# Minibinder design against a DUF4019 domain-containing protein

The target was a DUF4019 domain-containing protein from an Acidobacteriota bacterium.

Target sequence: MRSCRHNIWVVLGLAAVATGSVACGDDAGSPTGPTPAVPPVVETQSDEDAARQSVDAWLVLLDAGNYSEAYDATGSFFRESVTAEEFQNKMEERQAILGAVESRTLDSTQRLSILPDAPPGDYFIFEIDGVYELRPNARERVTAVSESDEWPVVGIYLIR

Starting binder: QIYTEEEARKIQKKRLKEFYEFLEKGGTADEFIEFFEENFQFFNFLSMIAYRKAYKEYLEEQA

In silico complex, binder last:
């Protein structure tokens, strides 16, 4: 079996180490030890956090076998091309391969505007290591797109 | 790192070229997708969406 053929992007991934130190110095804050209790700073949710929360919530729907709600929460271009029945059948196949989820660990996040298999857009790709009942060393890639101030899922791919 | 932008463009170009060559031989998008699923054992929705969209555009150009 040549399931290792997806190694082409592993090879490409070995070529680049980008180190960037971001001096995100809000050192305008006093260097004195106690930081005063200032009024609450209104934090806006970062796009990455919003996309991750969307992906996590979506995966919970899959864990519960709630494929109808998971399908409805996908991005519009996903639903234009994939029927609810096709989606449910594929998720049932996924469930049979993996069994029940035991744990997940987010391994990496990447934001891209160009994906090999998607229209131009604003995407997050999350690669997630999962421990499942039948596959204790699973790896999945979940893709979310920016759509209408939300981050709906538009892809899930079981890599390992 | 999953993709650089350059890698994504190269992969997309190569996959579309192979796909259009398959269509020129009389294949369909679903036949091409089935080939991918058999070879990878697992589904890839983004690839399926991309090929279905490209096939629709290919058929419209033939009309």
């Amino acid at each position: 079996m040549r399931s290792c053929r997806h190694n082409i992007w592993v090879v490409l991934g070995l070529a680049a180490v980008a180190t960037g130190s971001v001096a995100c110095g809000d050192d305008a804050g006093s260097p004195t030890g106690p930081t005063p209790a200032v009024p609450p700073v209104v934090e806006t949710q970062s796009d990455e956090d919003a996309a991750r929360q969307s992906v996590d919530a979506w995966l919970v729907l899959l864990d519960a076998g709630n494929y109808s709600e998971a399908y409805d929460a996908t991005g519009s271009f996903f639903r234009e091309s994939v029927t609810a029945e096709e989606f449910q059948n594929k998720m049932e196949e996924r469930q049979a391969i993996l069994g029940a989820v035991e744990s997940r660990t987010l391994d990496s996040t990447q934001r891209l505007s160009i994906l090999p298999d998607a229209p131009p857009g604003d995407y997050f790709i999350f690669e997630i290591d999962g421990v499942y009942e039948l596959r204790p060393n699973a790896r999945e890639r979940v893709t979310a797109v920016s759509e209408s101030d939300e981050w709906p899922v538009v892809g899930i791919y079981l890599i390992r | 790192q999953i993709y650089t932008e350059e890698e994504a463009r190269k992969i997309q170009k190569k996959r579309l070229k192979e796909f259009y060559e398959f269509l020129e031989k009389g294949g369909t998008a679903d036949e091409f997708i089935e080939f991918f699923e058999e070879n990878f054992q697992f589904f890839n929705f983004l690839s399926m969406i991309a090929y279905r969209k490209a096939y629709k555009e290919y058929l419209e150009e033939q009309a």

All structures and binding effects here were computed rather than measured, and they may be mistaken.

## The binder's N-terminal segment and connecting loop

Round 1 made the replacements Y3R/R15E/F42Q, and the variant was expected to bind more weakly than the reference (the best design so far, here the starting binder). It had no reliable pose. Binder Y3 had lain against target L112, P116 and I125, and binder F42 against target I97 and L158. Binder R15 had formed a salt bridge with target D117, so glutamate there may have brought repulsion, though the effects could not be separated.

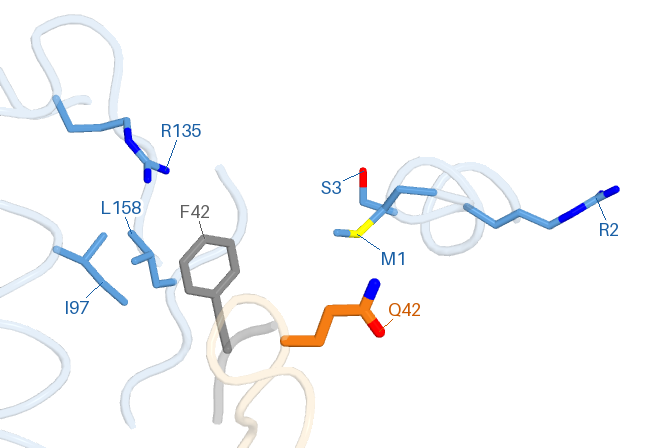
F42Q laid onto the earlier pose near target I97 and L158, with the old side chain gray, the new one orange and target residues blue. Throughout, dashed lines are the polar contacts of just the one model drawn; only those that persist from model to model count as bonds in the text.

For E7Q, in round 2, the prediction was binding much like that of the reference. Neither residue at this helix 1 position held a lasting contact with the target. The pose moved and binder F43 left target M91 and R94, with no evident cost.

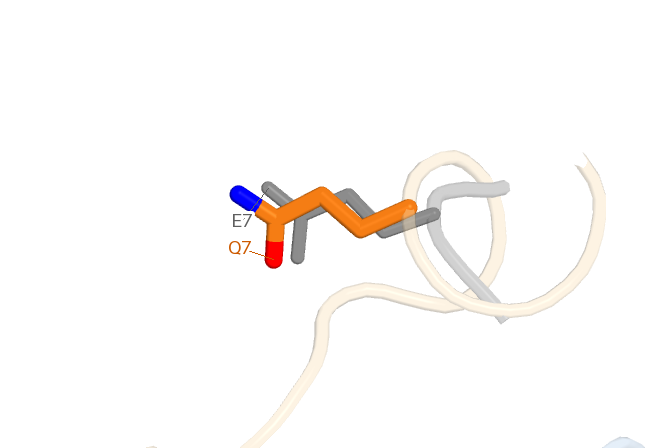
E7Q, with the old binder laid onto the new pose and no target residue close enough to draw.

Bearing Q12V/F43D/L46Y, the binder of round 3 was predicted to bind less strongly. It could not be placed with confidence. Valine cannot make side-chain hydrogen bonds like those from binder Q12 to the backbone of target L115 and P116, and aspartate removed a ring that had rested on target K90, M91 and R94. Tyrosine may also have been too bulky for the space binder L46 filled beside target F77, T143 and V154.

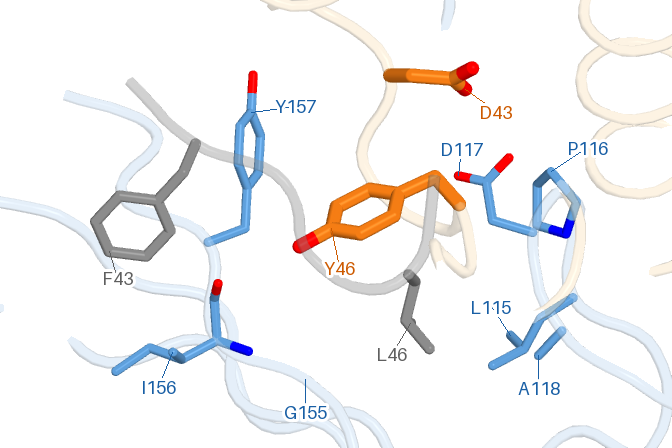
L46Y and F43D laid onto the earlier pose, with target L115 to A118 and G155 to Y157.

In round 4, Q1E/R15M/N44L performed worse than the reference in the predictions and gave no dependable pose. Binder Q1 had touched target Q110, and binder N44 had touched target Y157. Methionine could not keep the salt bridge from binder position 15 to target D117, which was one possible cause among several.

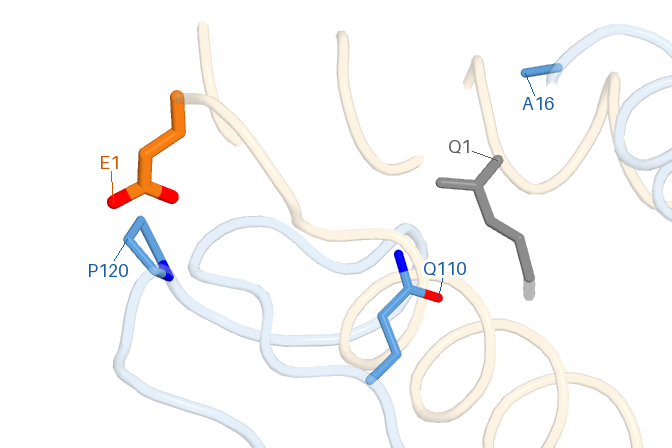
Q1E laid onto the earlier pose, with target A16, Q110 and P120.

## The strand around target Q110 and the patch at Y157

The T4Y variant of round 5 was expected to bind more weakly. Binder T4 had no stable contact to lose, and the variant's placement was uncertain, so contacts did not explain the result. A threonine just before a helix often caps it, and tyrosine may have disturbed the start of helix 1.

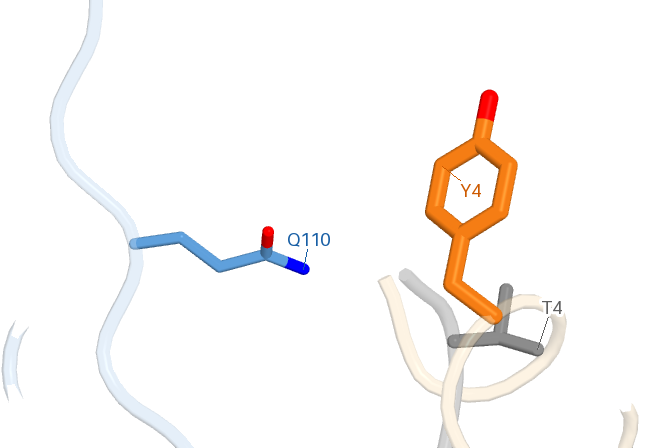
T4Y beside target Q110.

Round 6 tried Y3K, with predicted binding similar to the reference. Binder Y3 had made a backbone hydrogen bond to target Q110 and a hydrogen bond to target R141, besides its nonpolar contacts. Lysine only grazed target Q110, and in the shifted pose binder I2 lost its side-chain contacts too. The binder apparently depended little on this segment at that stage.

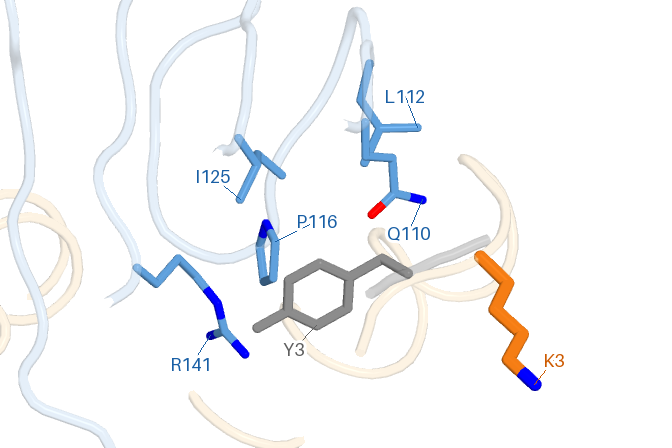
Y3K among target Q110, L112, P116, I125 and R141.

With I2L, in round 7, the binder's predicted strength was essentially unchanged. Binder I2 had hydrogen-bonded through its backbone to target Q110 and nestled against target I125 and E127. Leucine kept only a faint touch on target Q110 as the pose moved, again suggesting that this end could loosen at little cost.

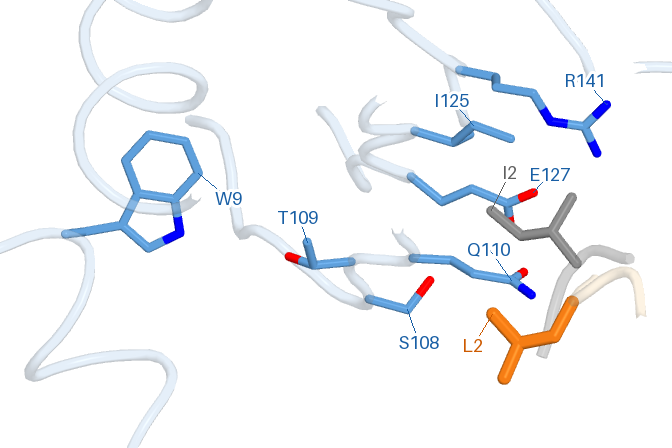
I2L near target Q110, I125 and E127.

Round 8's F42E variant performed on par with the reference in the predictions. The binder's phenylalanine had contacted target I97 and L158, whereas glutamate lay against target Y157 in an altered pose. This loop position evidently did not need an aromatic ring. The replacement was not kept.

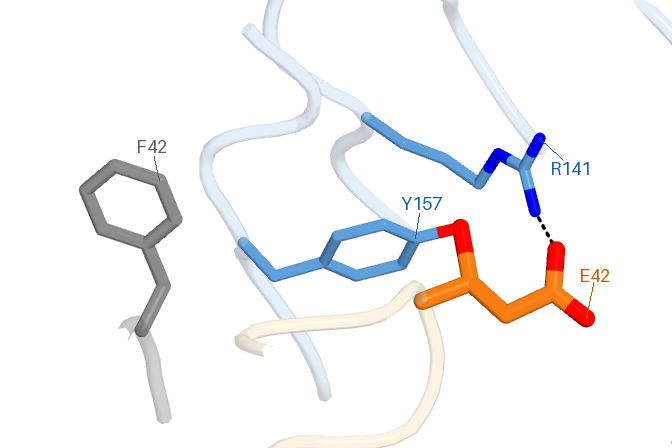
F42E near target R141 and Y157, with the old binder laid onto the new pose.

Round 9 combined I2H/F42Y/L46Y, for which weaker binding was expected. No trustworthy pose emerged. Binder positions 2 and 42 had each tolerated a different replacement, while L46Y had now appeared in two unfavorable combinations. Crowding near target T143 and V154 was therefore a reasonable suspicion, though unproven.

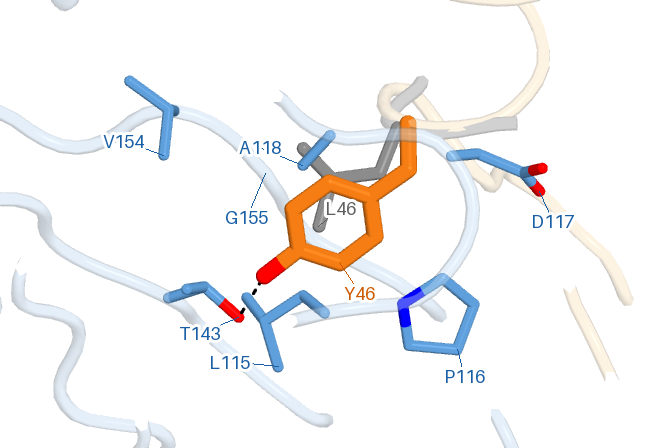
L46Y with target L115 to A118, T143, V154 and G155.

## Helices 1 and 3 against the target's loop and helices

For Q12N/F42E/S47A, in round 10, the prediction was tighter binding, and this became the reference. In the shifted pose, the shorter binder N12 hydrogen-bonded to the backbone of target L115 and D117, where glutamine had reached L115 and P116. Binder E42 hydrogen-bonded to target Y157, and binder A47 traded serine's hydrogen bond to target D117 for simple contact. Since F42E alone had been neutral, the gain probably needed at least one of the other replacements. An amide suits exposed loop backbone because it can both donate and accept hydrogen bonds.

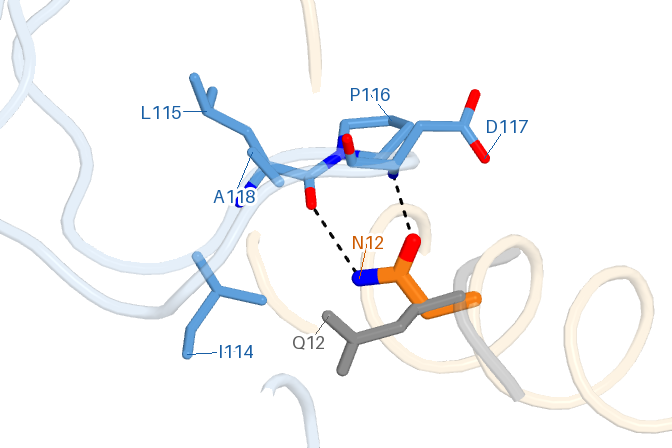
Q12N beside target I114 to A118, with the old binder laid onto the new pose.

Carrying Y20R/F45P/R52Y, the binder of round 11 was predicted to bind far less strongly. Its position on the target was unresolved. Binder Y20 had only brushed the target's N-terminal region, but binder F45 had filled a largely hydrophobic pocket of target F78, V82, F87, K90, M91 and I156. Proline would leave much of that pocket empty, while tyrosine could not reproduce the salt bridge from binder R52 to target E86. Either loss could have contributed.

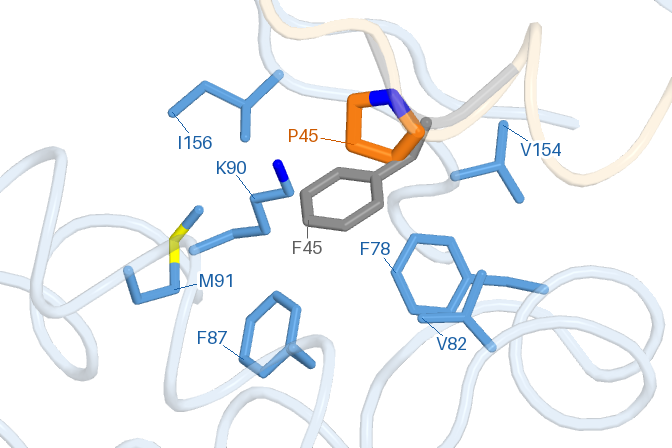
F45P laid onto the earlier pose, among target F78, V82, F87, K90, M91 and I156.

In round 12, T4S/A50R/K53M outperformed the reference in the predictions and took its place. Binder A50 had touched only target D117, whereas arginine extended along D117, A118 and P119 and hydrogen-bonded to the A118 backbone. Binder M53 lightly touched target S81 and P119, and binder S4, still capable of capping a helix, made no lasting contact. The pose shifted, bringing binder Y3 onto target L115 and breaking the hydrogen bond from binder E42 to target Y157. The arginine's wider coverage was a plausible source of the gain, but it was never tested alone.

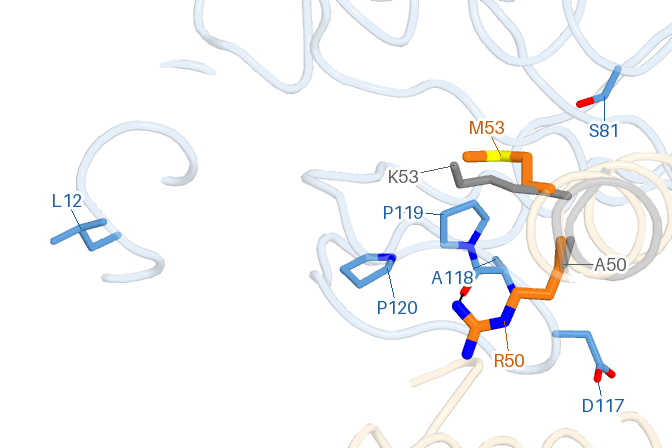
A50R and K53M near target S81 and D117 to P120.

## The loop before helix 3 and the surface around target D117

Round 13 tested F43P, which was expected to bind more tightly and became the reference. Binder F43 had by then contacted only target K90, and proline settled against target Y157 instead. Binder F40 now reached target D117, while binder Q41 met target P116 and made a backbone hydrogen bond to D117. Binder R15 lost some contact with that aspartate but kept its salt bridge. Proline restricts the backbone, so it may have held the binder's loop in a shape that fitted the target.

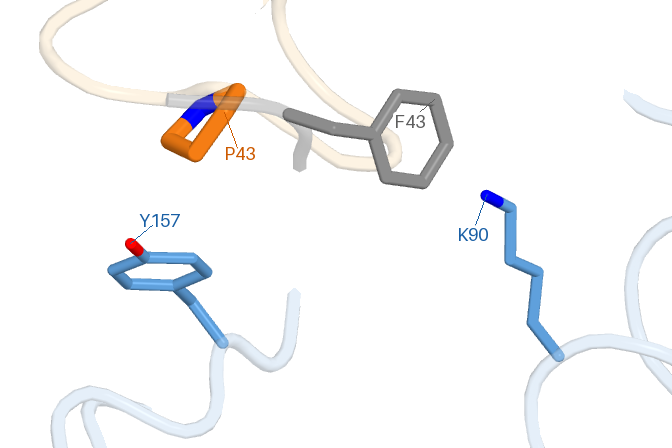
F43P with target K90 and Y157.

For Y3P/K13E/N44S, in round 14, the prediction was much looser binding. Proline, which lacks a backbone NH, lost binder Y3's hydrogen bonds to target Q110 and R141 and touched only target P116. Binder I2 also lost its bond to target Q110, binder S44 gave up the contact with target Y157, and binder position 13 stayed off the interface. The N-terminal segment may have mattered more in this pose, but the earlier tolerance of Y3K argued against blaming the lost tyrosine alone.

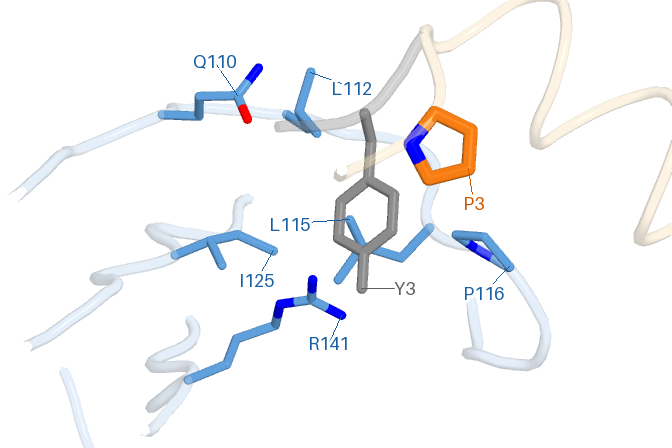
Y3P among target Q110, L112, L115, P116, I125 and R141.

With Y3W/E37D/L46Y, round 15's binder was predicted to bind much less strongly. Binder W3 kept the backbone bond to target Q110 but lost target L112, L115 and the hydrogen bond to R141. Binder D37 dropped a marginal contact with target K90. Binder Y46 hydrogen-bonded to target T143 and lay against D117, G155 and Y157, leaving the leucine's contacts with A118 and V154. Binder F40 and Q41 both lost target D117, suggesting that the larger ring had displaced the loop.

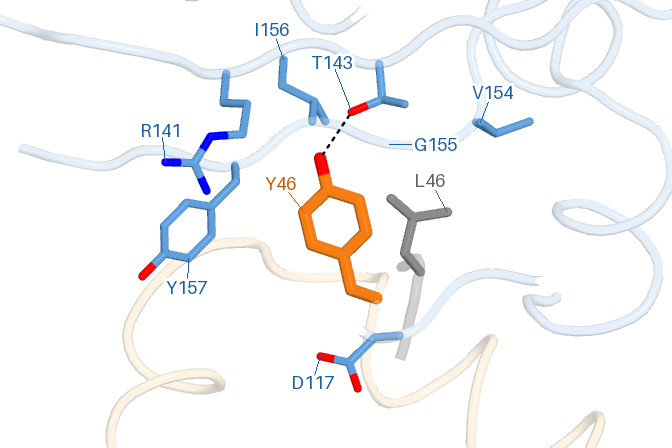
L46Y among target D117, R141, T143 and V154 to Y157.

In round 16, R15I/L46Q/I49P fared far worse than the reference in the predictions and yielded no credible pose. Isoleucine removed the charge facing target D117, and glutamine put a polar group at binder L46's largely nonpolar site. Binder I49 had covered target F77, F78, S81 and P119, and a proline there probably also distorted helix 3.

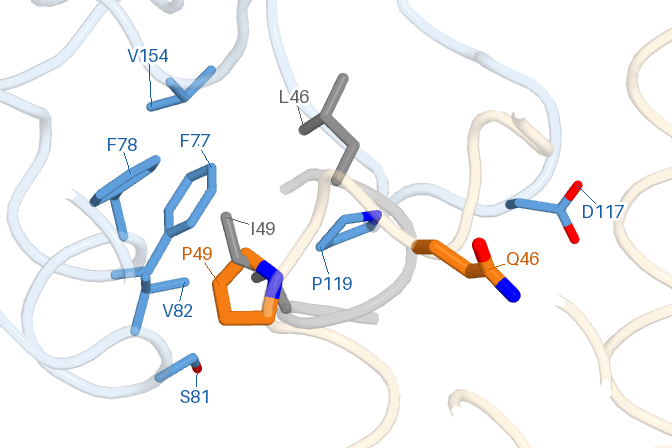
I49P and L46Q laid onto the earlier pose, near target F77, F78, S81, V82 and V154.

The R9G/N12M/R15K variant of round 17 was expected to bind far more weakly. Binder G9 scarcely reached target I114, on which the arginine had rested, and glycine tends to destabilize helices. Binder M12 touched target P116 and D117 but lost the asparagine's hydrogen bonds to the loop backbone. Binder K15 preserved the salt bridge to target D117, so that bridge alone was not enough.

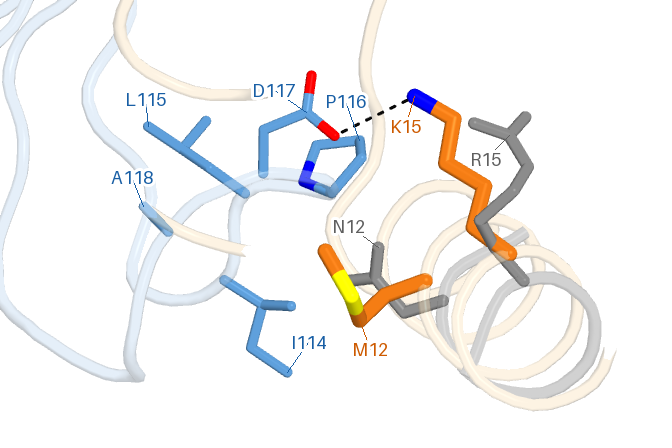
N12M and R15K beside target I114 to A118.

For Q1N/E37R/Q41I, in round 18, the prediction was looser binding. Binder N1 made fuller contact with target Q110, but binder R37 placed a positive charge near target K90. Binder I41 lost the glutamine's contact with target P116 and its backbone hydrogen bonds to target D117 and R141. Binder F40 and P43 also left their partners, so both repulsion and a dislodged loop were plausible causes.

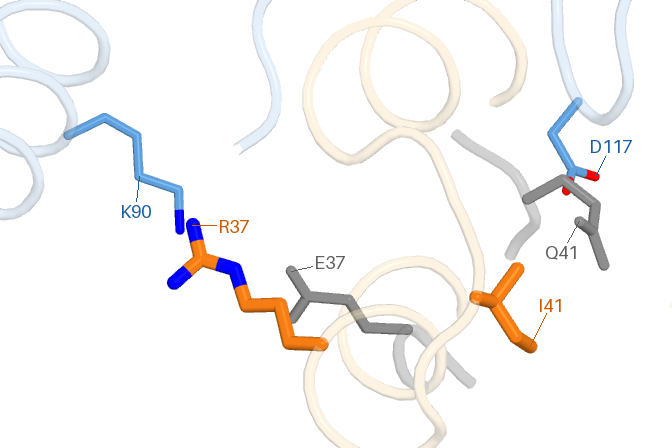
Q41I and E37R with target K90 and D117, the old binder laid onto the new pose.

## The whole interface

The best design was that of round 13, which carried T4S/Q12N/F42E/F43P/S47A/A50R/K53M. It was predicted to bind far better than the starting binder, with a confidently modelled interface.

Final binder: QIYSEEEARKINKKRLKEFYEFLEKGGTADEFIEFFEENFQEPNFLAMIRYRMAYKEYLEEQA

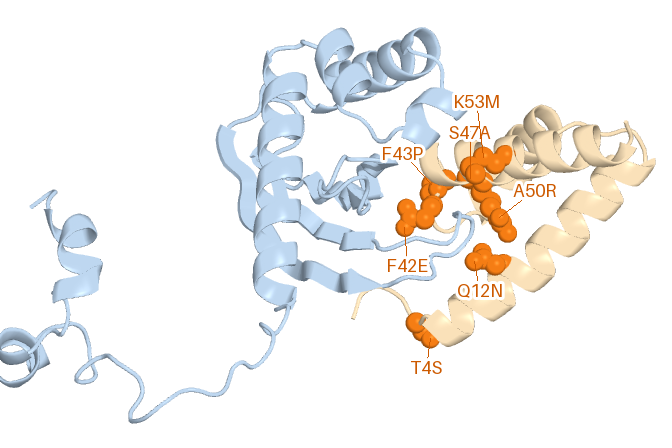
The final complex, with the target pale blue, the binder pale orange and side chains that differ from the start as orange spheres.

The predictions favored a hydrophobic face on binder helix 3: an aromatic F45 in the pocket around target F78, F87 and M91, an aliphatic L46 by target T143 and V154, and I49 over target F77 and F78. Binder R52 bordered this face with a salt bridge to target E86. These positions were changed only in combinations or, like I49, alongside other core residues, so their individual worth remained an inference.

Along the target loop from L115 to P119, the predictions favored a short amide at binder position 12, a positive charge at 15, and small A47 with long R50. In the binder's own loop, proline at 43 had the most direct support, accompanied by Q41 bonding through its backbone and E42 pairing with target R141. Binder I2 and Y3 covered the target's sheet around Q110 and I125, although each could be replaced early on without predicted loss.

Tyrosine at binder position 4 was disfavored on its own. Disfavored combinations included a bulky or polar residue at 46, proline at 3, 45 or 49, glycine at 9, a side chain unable to hydrogen-bond at 12, loss of the charge at 15, and a positive charge facing target K90.